What is the target? It is a phasin family protein from Bacteria, possibly one domain of it. Phasins are best known for coating the storage granules in which bacteria keep polyester.

Target sequence: MDTLEQIGHLVMAALAKARELKMFVLDSESRQKVEELMKTAKDSSQKIDALTEATATNGKLDKAMVDSALDRILAAMKGVNEELDRLLAKARG

Where does the binder sit? It covers a mostly helical surface. One stretch runs from Leu4 to Lys22 and offers greasy side chains such as Leu4, Ile7, Val11, Met12 and Leu15. The other runs from Met38 to Glu53 and mixes Ala41 and Ile48 with polar and charged residues such as Lys42, Asp49 and Glu53. Asp2 lies in a loop at the edge.

What is the starting binder? It is a nanobody, numbered here sequentially along its chain, and it is the first parent.

Starting sequence: QVQLVETGGGLVQAGGSLRLSCAASGNISGIKTRGWYRQAPGKQRELVAAIHSNGITLYADSVQGRFTISRDNAKNAVYLQMNSLTPEDTAVYFCNANEKLFAFDDGSSGYWGQGTQVTVSS

Computed backbone of the complex, before any changes:
Amino acid sequence: MDTLEQIGHLVMAALAKARELKMFVLDSESRQKVEELMKTAKDSSQKIDALTEATATNGKLDKAMVDSALDRILAAMKGVNEELDRLLAKARG
Amino acid sequence: QVQLVETGGGLVQAGGSLRLSCAASGNISGIKTRGWYRQAPGKQRELVAAIHSNGITLYADSVQGRFTISRDNAKNAVYLQMNSLTPEDTAVYFCNANEKLFAFDDGSSGYWGQGTQVTVSS
């Protein structure tokens, strides 16, 4: 499975989970955690956009460097989804 | 400036199929992602499917295996084939075009069509 495809699925999943969490009354700790997780997801998306633009513009990026950057973003998005799952389990009771 | 027009919505029985079309006009050279969102009454707009310029397609879990997004670059059109429809698929469907590969905001970014109603009766 392509790393970009995996990241995309995780971004979609995170957005869906965050949207679901908005339907609950969350304590302040949980609300703050959701904000932090969405910031991480947004930063990850911006890094993807930057990598894509740099590759398209000059075509000089080392493939190994791009793959390493994507692997780090993938790991970050897995973490975001795991934490959102934990928050959903708490909210659902 | 990009303009998007959705067609293909309508009323269909549960288990049926519909095909939505989204024609784009204007300068699409900077567009990295085309997608479909939906908004049911009383709900937030949600991403249904996206197709990226690099060929990657993405689907919401609720439609995986039932819906297929595709594009025709010659016509500047994007399609959503919707099979095995259920009443839970009832919504206004919007197409979107975005200059970001992954738009991670409240669904306000990019260019939007006016929407087409899909109603699935039981």
């Amino acid at each position: 499975m392509d790393t970009l495809e995996q990241i995309g699925h995780l971004v979609m999943a995170a957005l869906a989970k965050a949207r679901e969490l908005k339907m609950f009354v969350l304590d302040s700790e949980s609300r703050q955690k959701v904000e932090e997780l969405m910031k991480t997801a947004k930063d990850s998306s911006q890094k993807i956009d930057a990598l894509t633009e740099a590759t398209a513009t000059n075509g000089k990026l080392d493939k190994a460097m791009v793959d390493s950057a994507l692997d780090r973003i993938l790991a970050a998005m897995k973490g975001v989804n795991e934490e959102l799952d934990r928050l959903l389990a708490k909210a659902r009771g | 400036q990009v303009q998007l027009v959705e067609t293909g919505g309508g009323l269909v029985q549960a288990g049926g199929s519909l095909r939505l079309s989204c024609a784009a006009s204007g300068n699409i050279s900077g567009i990295k992602t085309r997608g479909w969102y939906r908004q049911a009454p009383g709900k937030q707009r949600e991403l249904v499917a996206a197709i990226h310029s690099n060929g990657i397609t993405l689907y919401a879990d609720s439609v995986q295996g039932r819906f297929t997004i595709s594009r025709d670059n010659a016509k500047n059109a994007v399609y959503l084939q919707m099979n095995s429809l259920t009443p839970e698929d009832t919504a206004v469907y919007f197409c979107n075009a975005n200059e970001k590969l992954f738009a991670f905001d409240d669904g306000s970014s990019g260019y939007w069509g006016q929407g087409t109603q899909v109603t699935v009766s039981s």

How does it hold on? In the model, its Lys32 (CDR1) forms a salt bridge with the target's Glu53. Framework Leu47 rests on Met12. In CDR2, Ile56 covers Leu4 and Glu5, while Leu58 covers Gly8, His9 and Met12. In CDR3, Lys100 lies against Asp49, Leu101 touches Leu4, Phe102 reaches Leu4, Gly8 and Ile48, and Phe104 spans Val11, Leu15, Ala41 and Lys42. The backbones of Leu101 and Phe102 hydrogen-bond to Asp49 and Ser45.

Are these results measured? No: structures and outcomes alike are computed, so each gain or loss in binding is a forecast, not an observation.

## Variant 1: position 32

What does the edit lysine 32 to tyrosine do in CDR1? The variant is inferior by the score, and the parent stays. Lys32 pairs with the target's Glu53, whereas Tyr32 has no reliable placement. A likely reason is the lost positive charge, which tyrosine cannot supply to an acidic neighbor.

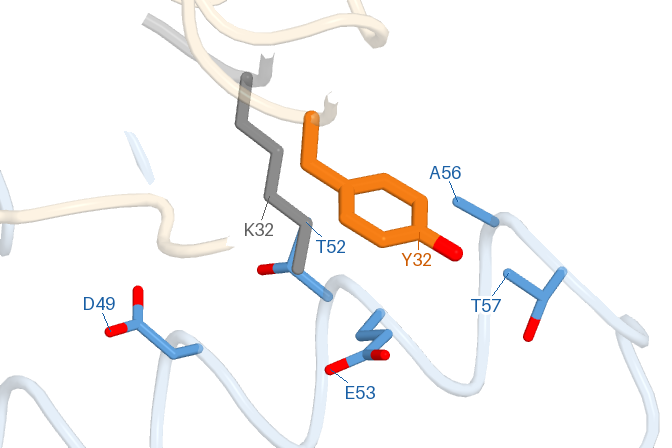
Lysine 32 to tyrosine, with the old side chain gray, the new one orange and target residues including Asp49, Thr52 and Glu53 blue. Each close-up shows one of several predicted models, with close polar atoms joined by dashes; the description keeps to bonds found in a majority of the models.

## Variant 2: positions 58 and 104

What if leucine 58 to valine in CDR2 is joined by phenylalanine 104 to glycine in CDR3? The pair comes out behind in the prediction, and the parent is kept. Leu58 covers Gly8, His9 and Met12, and Phe104 covers Val11, Leu15, Ala41 and Lys42; neither replacement is placed with confidence. Both edits remove greasy surface, which may be the cause, but their shares cannot be separated.

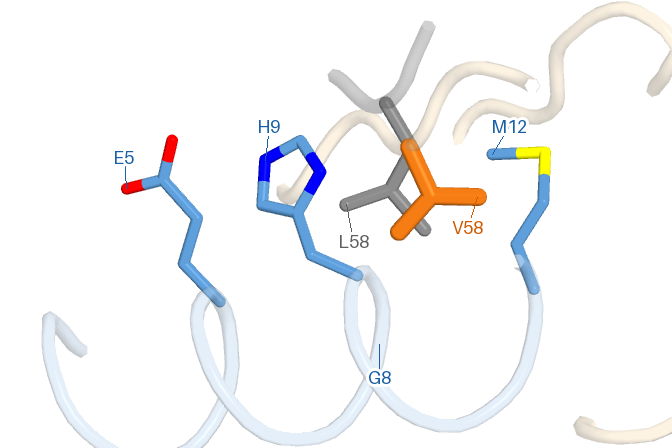
Leucine 58 to valine, beside the target's Glu5, Gly8, His9 and Met12.

## Variant 3: position 101

How does the parent take leucine 101 to asparagine in CDR3? The edit is predicted to destabilize the complex, so it is not carried forward. Leu101 touches the target's Leu4 and its backbone hydrogen-bonds to Asp49; the model gives no dependable position for Asn101. A polar amide is probably a poor substitute for a greasy side chain near Leu4.

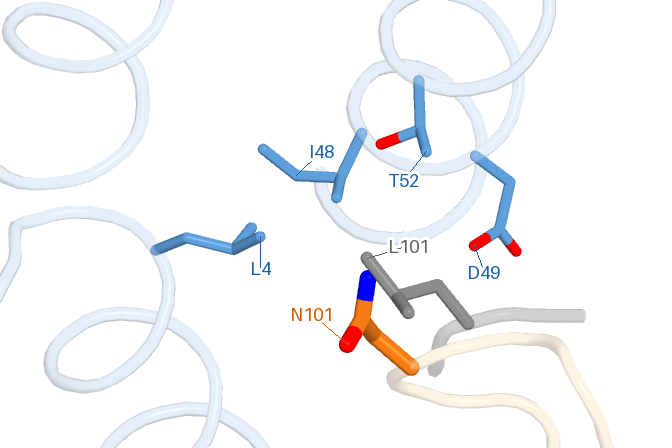
Leucine 101 to asparagine, beside the target's Leu4, Ile48, Asp49 and Thr52.

## Variant 4: position 104

And phenylalanine 104 to valine in CDR3? This variant is superior by the score and becomes the new parent. Val104 keeps Ala41 and Lys42 but gives up Val11 and Leu15. Meanwhile the binder's Phe102 gains Ile7 and Val11, and its Asp106 gains a salt bridge with Lys22. The smaller side chain may leave room for Phe102 to cover more of the greasy helix.

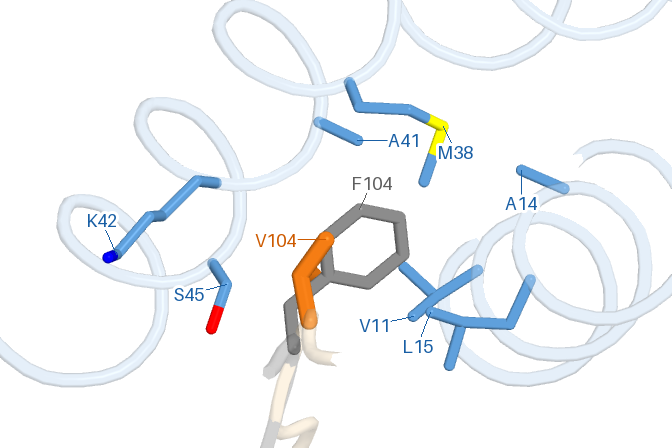
Phenylalanine 104 to valine, near target residues including Val11, Leu15, Ala41 and Lys42.

## Variant 5: position 108

Does serine 108 to threonine, late in CDR3, matter? It comes out ahead in the prediction, and the parent now carries Thr108 as well as Val104. Neither Ser108 nor Thr108 keeps a steady contact with the target, so the contacts do not explain the gain.

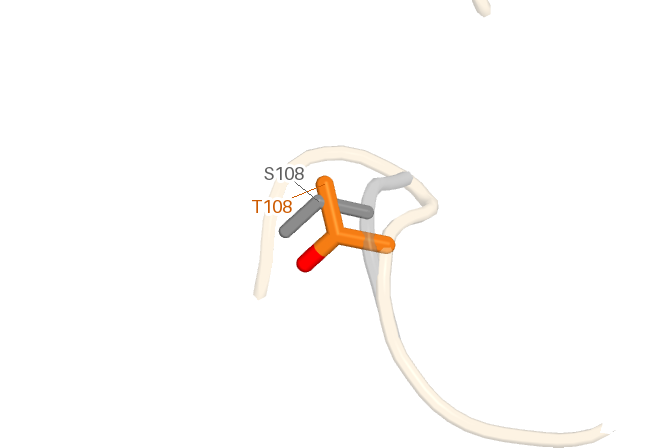
Serine 108 to threonine, with no target residue close enough to be drawn.

## Variant 6: positions 56 and 101

What follows from isoleucine 56 to valine in CDR2 together with leucine 101 to valine in CDR3? The double variant is far inferior by the score, and the parent stands. Ile56 covers Leu4 and Glu5; Leu101 now lies on Ile48, with its backbone hydrogen-bonded to Asp49. Neither valine is confidently placed. Both edits trim greasy side chains, but this result alone cannot say which one does the harm.

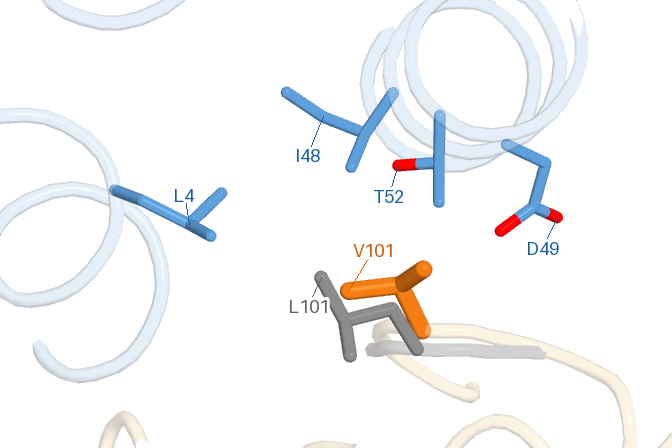
Leucine 101 to valine, beside the target's Leu4, Ile48, Asp49 and Thr52.

## Variant 7: position 102

Can histidine stand in at the center of CDR3, by the edit phenylalanine 102 to histidine? It is predicted to destabilize the complex strongly, and the parent is unchanged. Phe102 covers Leu4, Ile7, Gly8, Val11 and Ile48, and its backbone hydrogen-bonds to Ser45. His102 finds no trustworthy pose. Histidine is aromatic but more polar, which probably suits this greasy patch less well.

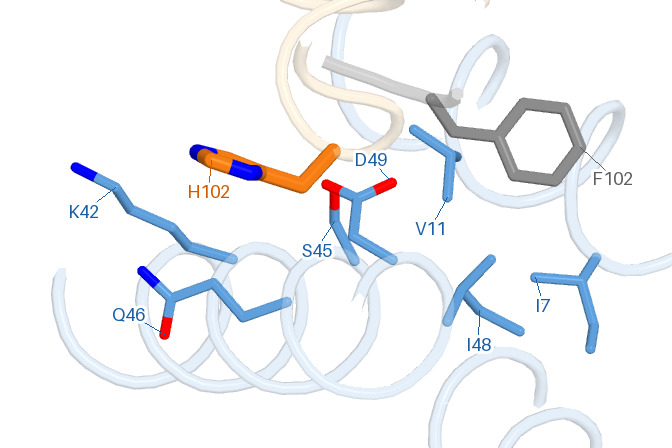
Phenylalanine 102 to histidine, with the variant laid onto the earlier design's pose, near target residues including Ile7, Val11 and Ile48.

## Variant 8: position 58

Would a larger greasy side chain serve in CDR2, as in leucine 58 to phenylalanine? The variant falls far behind in the prediction, so Leu58 remains in the parent. Leu58 lies on Gly8 and His9, while Phe58 is left without a settled position. The aromatic ring may simply be too bulky for this spot.

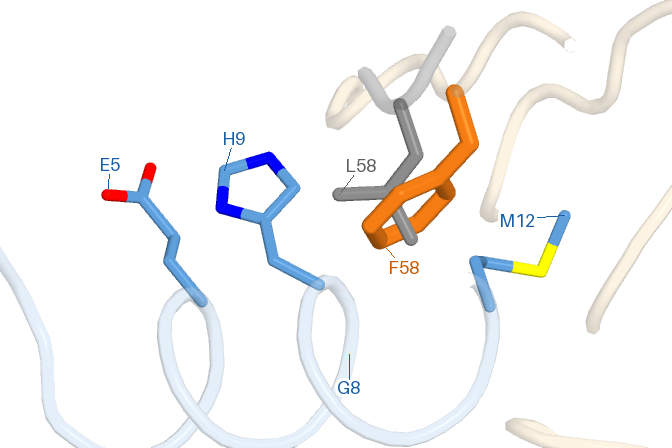
Leucine 58 to phenylalanine, beside the target's Glu5, Gly8, His9 and Met12.

## Variant 9: position 56

What does isoleucine 56 to valine do on its own? By the score it is far inferior, and the parent keeps Ile56. That side chain covers the target's Leu4 and Glu5; Val56 has no firm placement there. Valine is one carbon shorter, so reduced greasy cover is a plausible reason. The small edit is thus enough by itself for a large predicted loss.

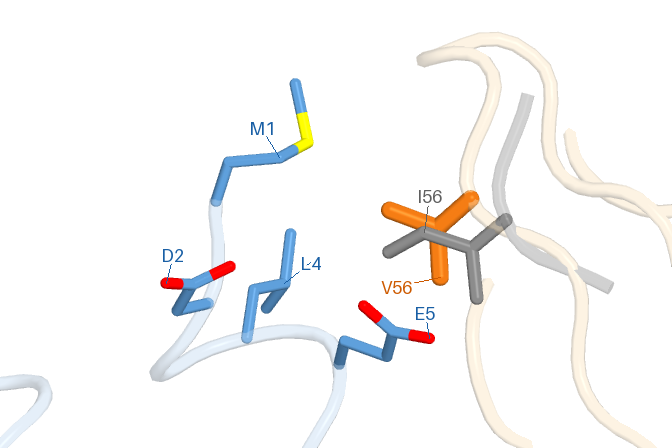
Isoleucine 56 to valine, beside the target's Met1, Asp2, Leu4 and Glu5.

## Variant 10: positions 53 and 104

How do serine 53 to asparagine in CDR2 and valine 104 to isoleucine in CDR3 fare together? They come out behind in the prediction, and the parent holds. Position 53 has no steady contact before or after. Ile104 keeps Ala41 and Lys42 and adds Val11, but Phe102 loses Ile7 and Val11. The larger side chain may crowd Phe102, though the two edits are not tested apart.

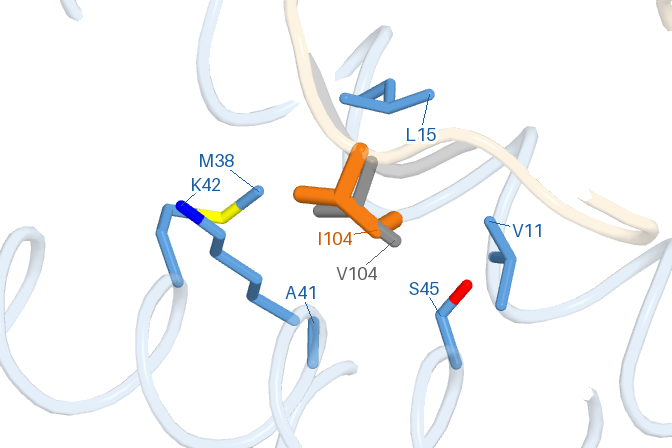
Valine 104 to isoleucine, near target residues including Val11, Ala41 and Lys42.

## Variant 11: position 104

Does valine 104 to phenylalanine, a return to the starting residue, suit the present parent? It is predicted to destabilize the complex by a large margin, and Val104 stays. Val104 lies on Ala41 and Lys42, whereas the ring of Phe104 is not confidently placed. Its bulk probably fits poorly here.

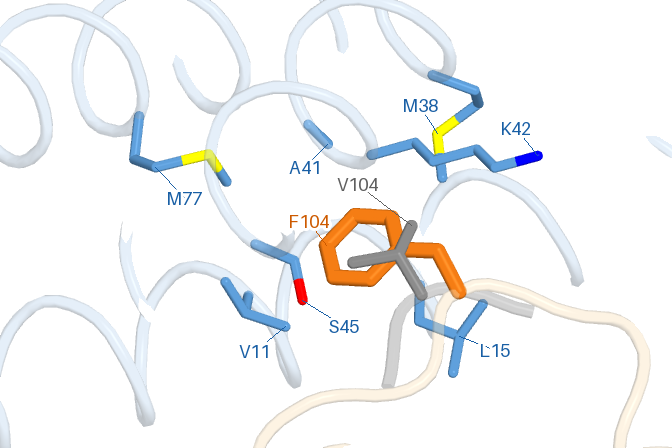
Valine 104 to phenylalanine, near target residues including Val11, Leu15, Ala41 and Lys42.

## Variant 12: positions 52 and 101

What happens when histidine 52 to threonine in CDR2 meets leucine 101 to valine in CDR3? The pair is far superior by the score, and both edits enter the parent. Binder position 52 has no steady contact either way. Val101 keeps Ile48 and the backbone hydrogen bond to Asp49, and adds the target's Thr52, which the binder's Lys32 now touches too. A salt bridge from the binder's Glu46 to Arg19 disappears. A compact greasy side chain seems to suit position 101, but the gain belongs to the pair.

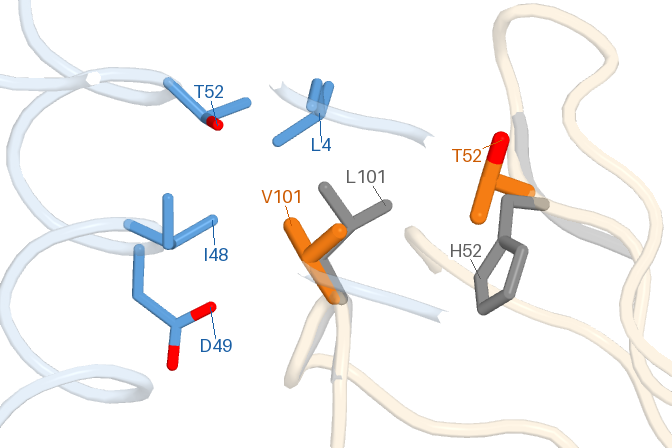
Leucine 101 to valine and histidine 52 to threonine, beside the target's Leu4, Ile48, Asp49 and Thr52.

## Variant 13: position 101

Would more bulk help, through valine 101 to phenylalanine? The variant is inferior by the score, and the parent retains Val101. Phe101 keeps Ile48, Thr52 and the backbone bond to Asp49, and even adds Leu4. Lys32, however, loses its contact with the target's Thr52. The larger ring may disturb its surroundings more than the extra contact repays.

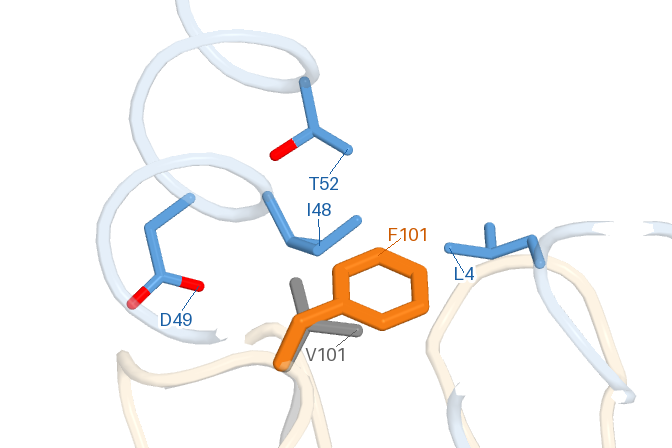
Valine 101 to phenylalanine, beside the target's Leu4, Ile48, Asp49 and Thr52.

## Variant 14: position 102

Is a greasy side chain without a ring enough, as in phenylalanine 102 to leucine? It comes out behind in the prediction, so Phe102 stays in the parent. Leu102 holds Ile7, Gly8 and the backbone bond to Ser45, but loses Leu4, Val11 and Ile48. The binder's Gln44 gains contact with Arg19. Leucine is probably too small to cover the whole patch.

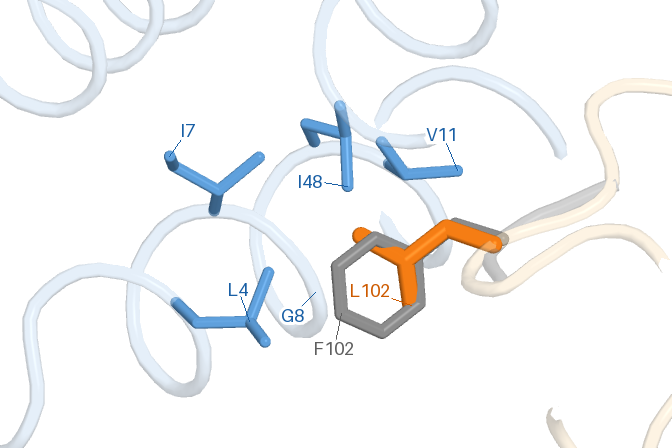
Phenylalanine 102 to leucine, beside the target's Leu4, Ile7, Gly8, Val11 and Ile48.

## Variant 15: positions 57 and 58

What do threonine 57 to tryptophan and leucine 58 to glycine do side by side in CDR2? Together they are predicted to destabilize the complex greatly, and the parent is retained. Thr57 only grazes Glu5 and His9, while Leu58 covers Gly8, His9 and Met12. Neither new residue is reliably placed. Glycine has no side chain to cover that surface, a likely factor, but the blame cannot be divided.

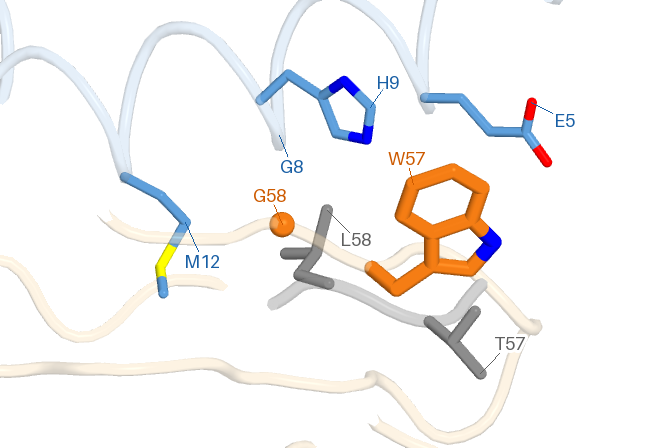
Leucine 58 to glycine and threonine 57 to tryptophan, beside the target's Glu5, Gly8, His9 and Met12.

## Variant 16: position 56

Can a charge replace grease, through isoleucine 56 to lysine? By the score the variant is far inferior, and Ile56 remains. Lys56 keeps Glu5 and forms a salt bridge with Asp2, but gives up Leu4; elsewhere, the binder's Gln44 gains Arg19. The new charge pair apparently does not repay the lost greasy contact.

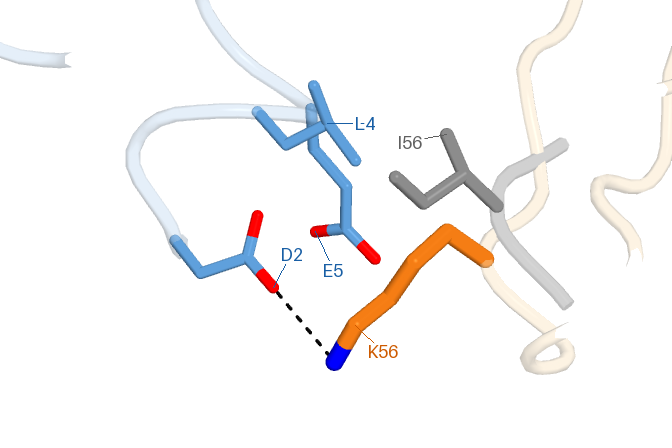
Isoleucine 56 to lysine, beside the target's Asp2, Leu4 and Glu5.

## Variant 17: position 58

How does leucine 58 to tyrosine compare? It lands far behind in the prediction, leaving the parent as it is. Tyr58 still covers Gly8 and Met12 but loses His9. Tyrosine is both bulkier and more polar than leucine, and either trait could count against it.

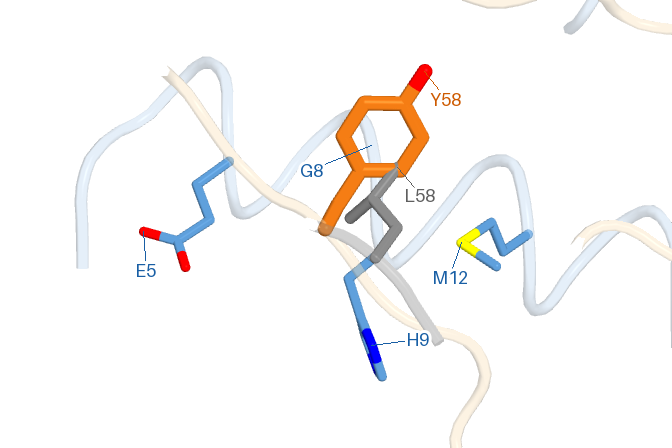
Leucine 58 to tyrosine, beside the target's Glu5, Gly8, His9 and Met12.

## Variant 18: positions 56 and 105

What if isoleucine 56 to arginine in CDR2 comes with aspartate 105 to tyrosine in CDR3? The double variant is predicted to destabilize the complex heavily, and the parent persists. Ile56 covers Leu4 and Glu5, and Asp105 merely brushes Leu15; both replacements lack a confident position. Charged arginine is probably a poor match for Leu4, though the part played by Tyr105 is unknown.

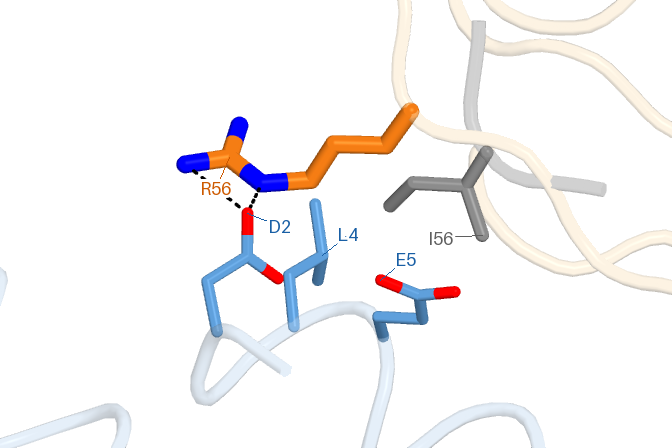
Isoleucine 56 to arginine, beside the target's Asp2, Leu4 and Glu5.

## Variant 19: positions 32 and 101

Do lysine 32 to glutamine in CDR1 and valine 101 to phenylalanine in CDR3 work together? They are inferior by the score, and the parent is unchanged. Gln32 has only a faint contact with the target's Thr52, where Lys32 rests more firmly. Phe101 gains Leu4 and keeps Ile48 and the backbone bond to Asp49, but loses Thr52. The phenylalanine edit also loses alone, so glutamine's own effect stays unclear.

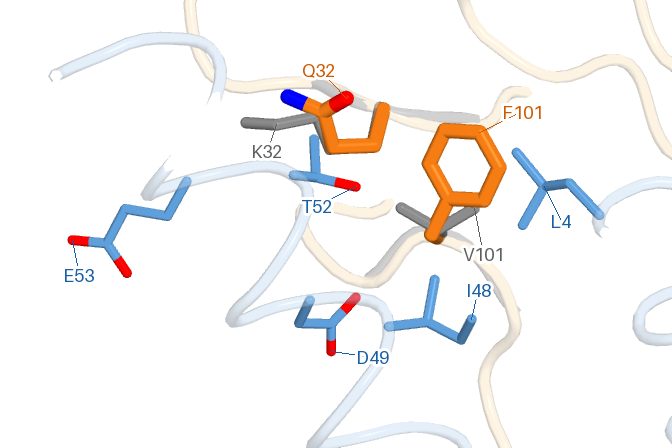
Valine 101 to phenylalanine and lysine 32 to glutamine, near target residues including Leu4, Asp49, Thr52 and Glu53.

## The best design and its lessons

Which design leads overall? It is the parent from variant 12, carrying Thr52, Val101, Val104 and Thr108, and it is far superior to the start by the score.

Final sequence: QVQLVETGGGLVQAGGSLRLSCAASGNISGIKTRGWYRQAPGKQRELVAAITSNGITLYADSVQGRFTISRDNAKNAVYLQMNSLTPEDTAVYFCNANEKVFAVDDGTSGYWGQGTQVTVSS

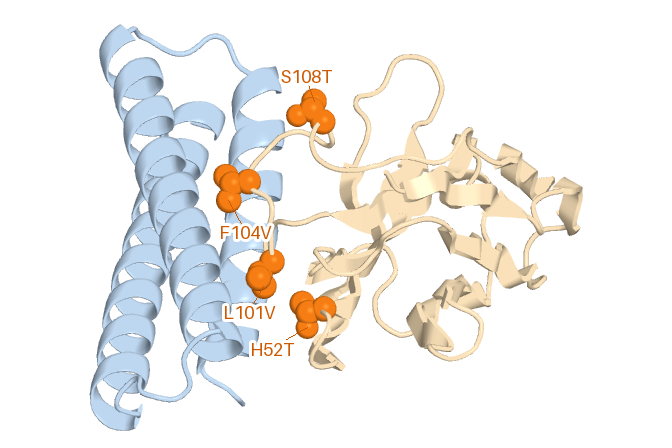
The whole final complex, with the target pale blue, the binder pale orange and the side chains that differ from the start as orange spheres.

What does this target want from a binder? The predictions favor a greasy center with fitted sizes. Position 102 calls for phenylalanine, which spans Leu4, Ile7, Gly8, Val11 and Ile48; leucine covers less, and histidine fares far worse. Position 56 wants isoleucine over Leu4 and Glu5. Valine alone loses heavily, and so does lysine, despite its salt bridge. Position 58 wants leucine: phenylalanine and tyrosine both fail by a wide margin, while valine and glycine lose only in company with other edits.

Where is smaller better? Position 104 favors valine over phenylalanine, and isoleucine trails in a paired test. Position 101 also seems to favor valine, with its backbone held to Asp49, but that advance comes with threonine at 52, and an earlier pairing with valine 56 fails. Asparagine and phenylalanine do worse there.

What of charge? Lysine looks preferable to tyrosine at position 32, near Glu53 and Thr52, and Asp106 can pair with Lys22. What should be avoided is charge in place of isoleucine 56, and aromatic bulk at 58, 101 or 104. The benefit of threonine 108 is a prediction without a visible cause.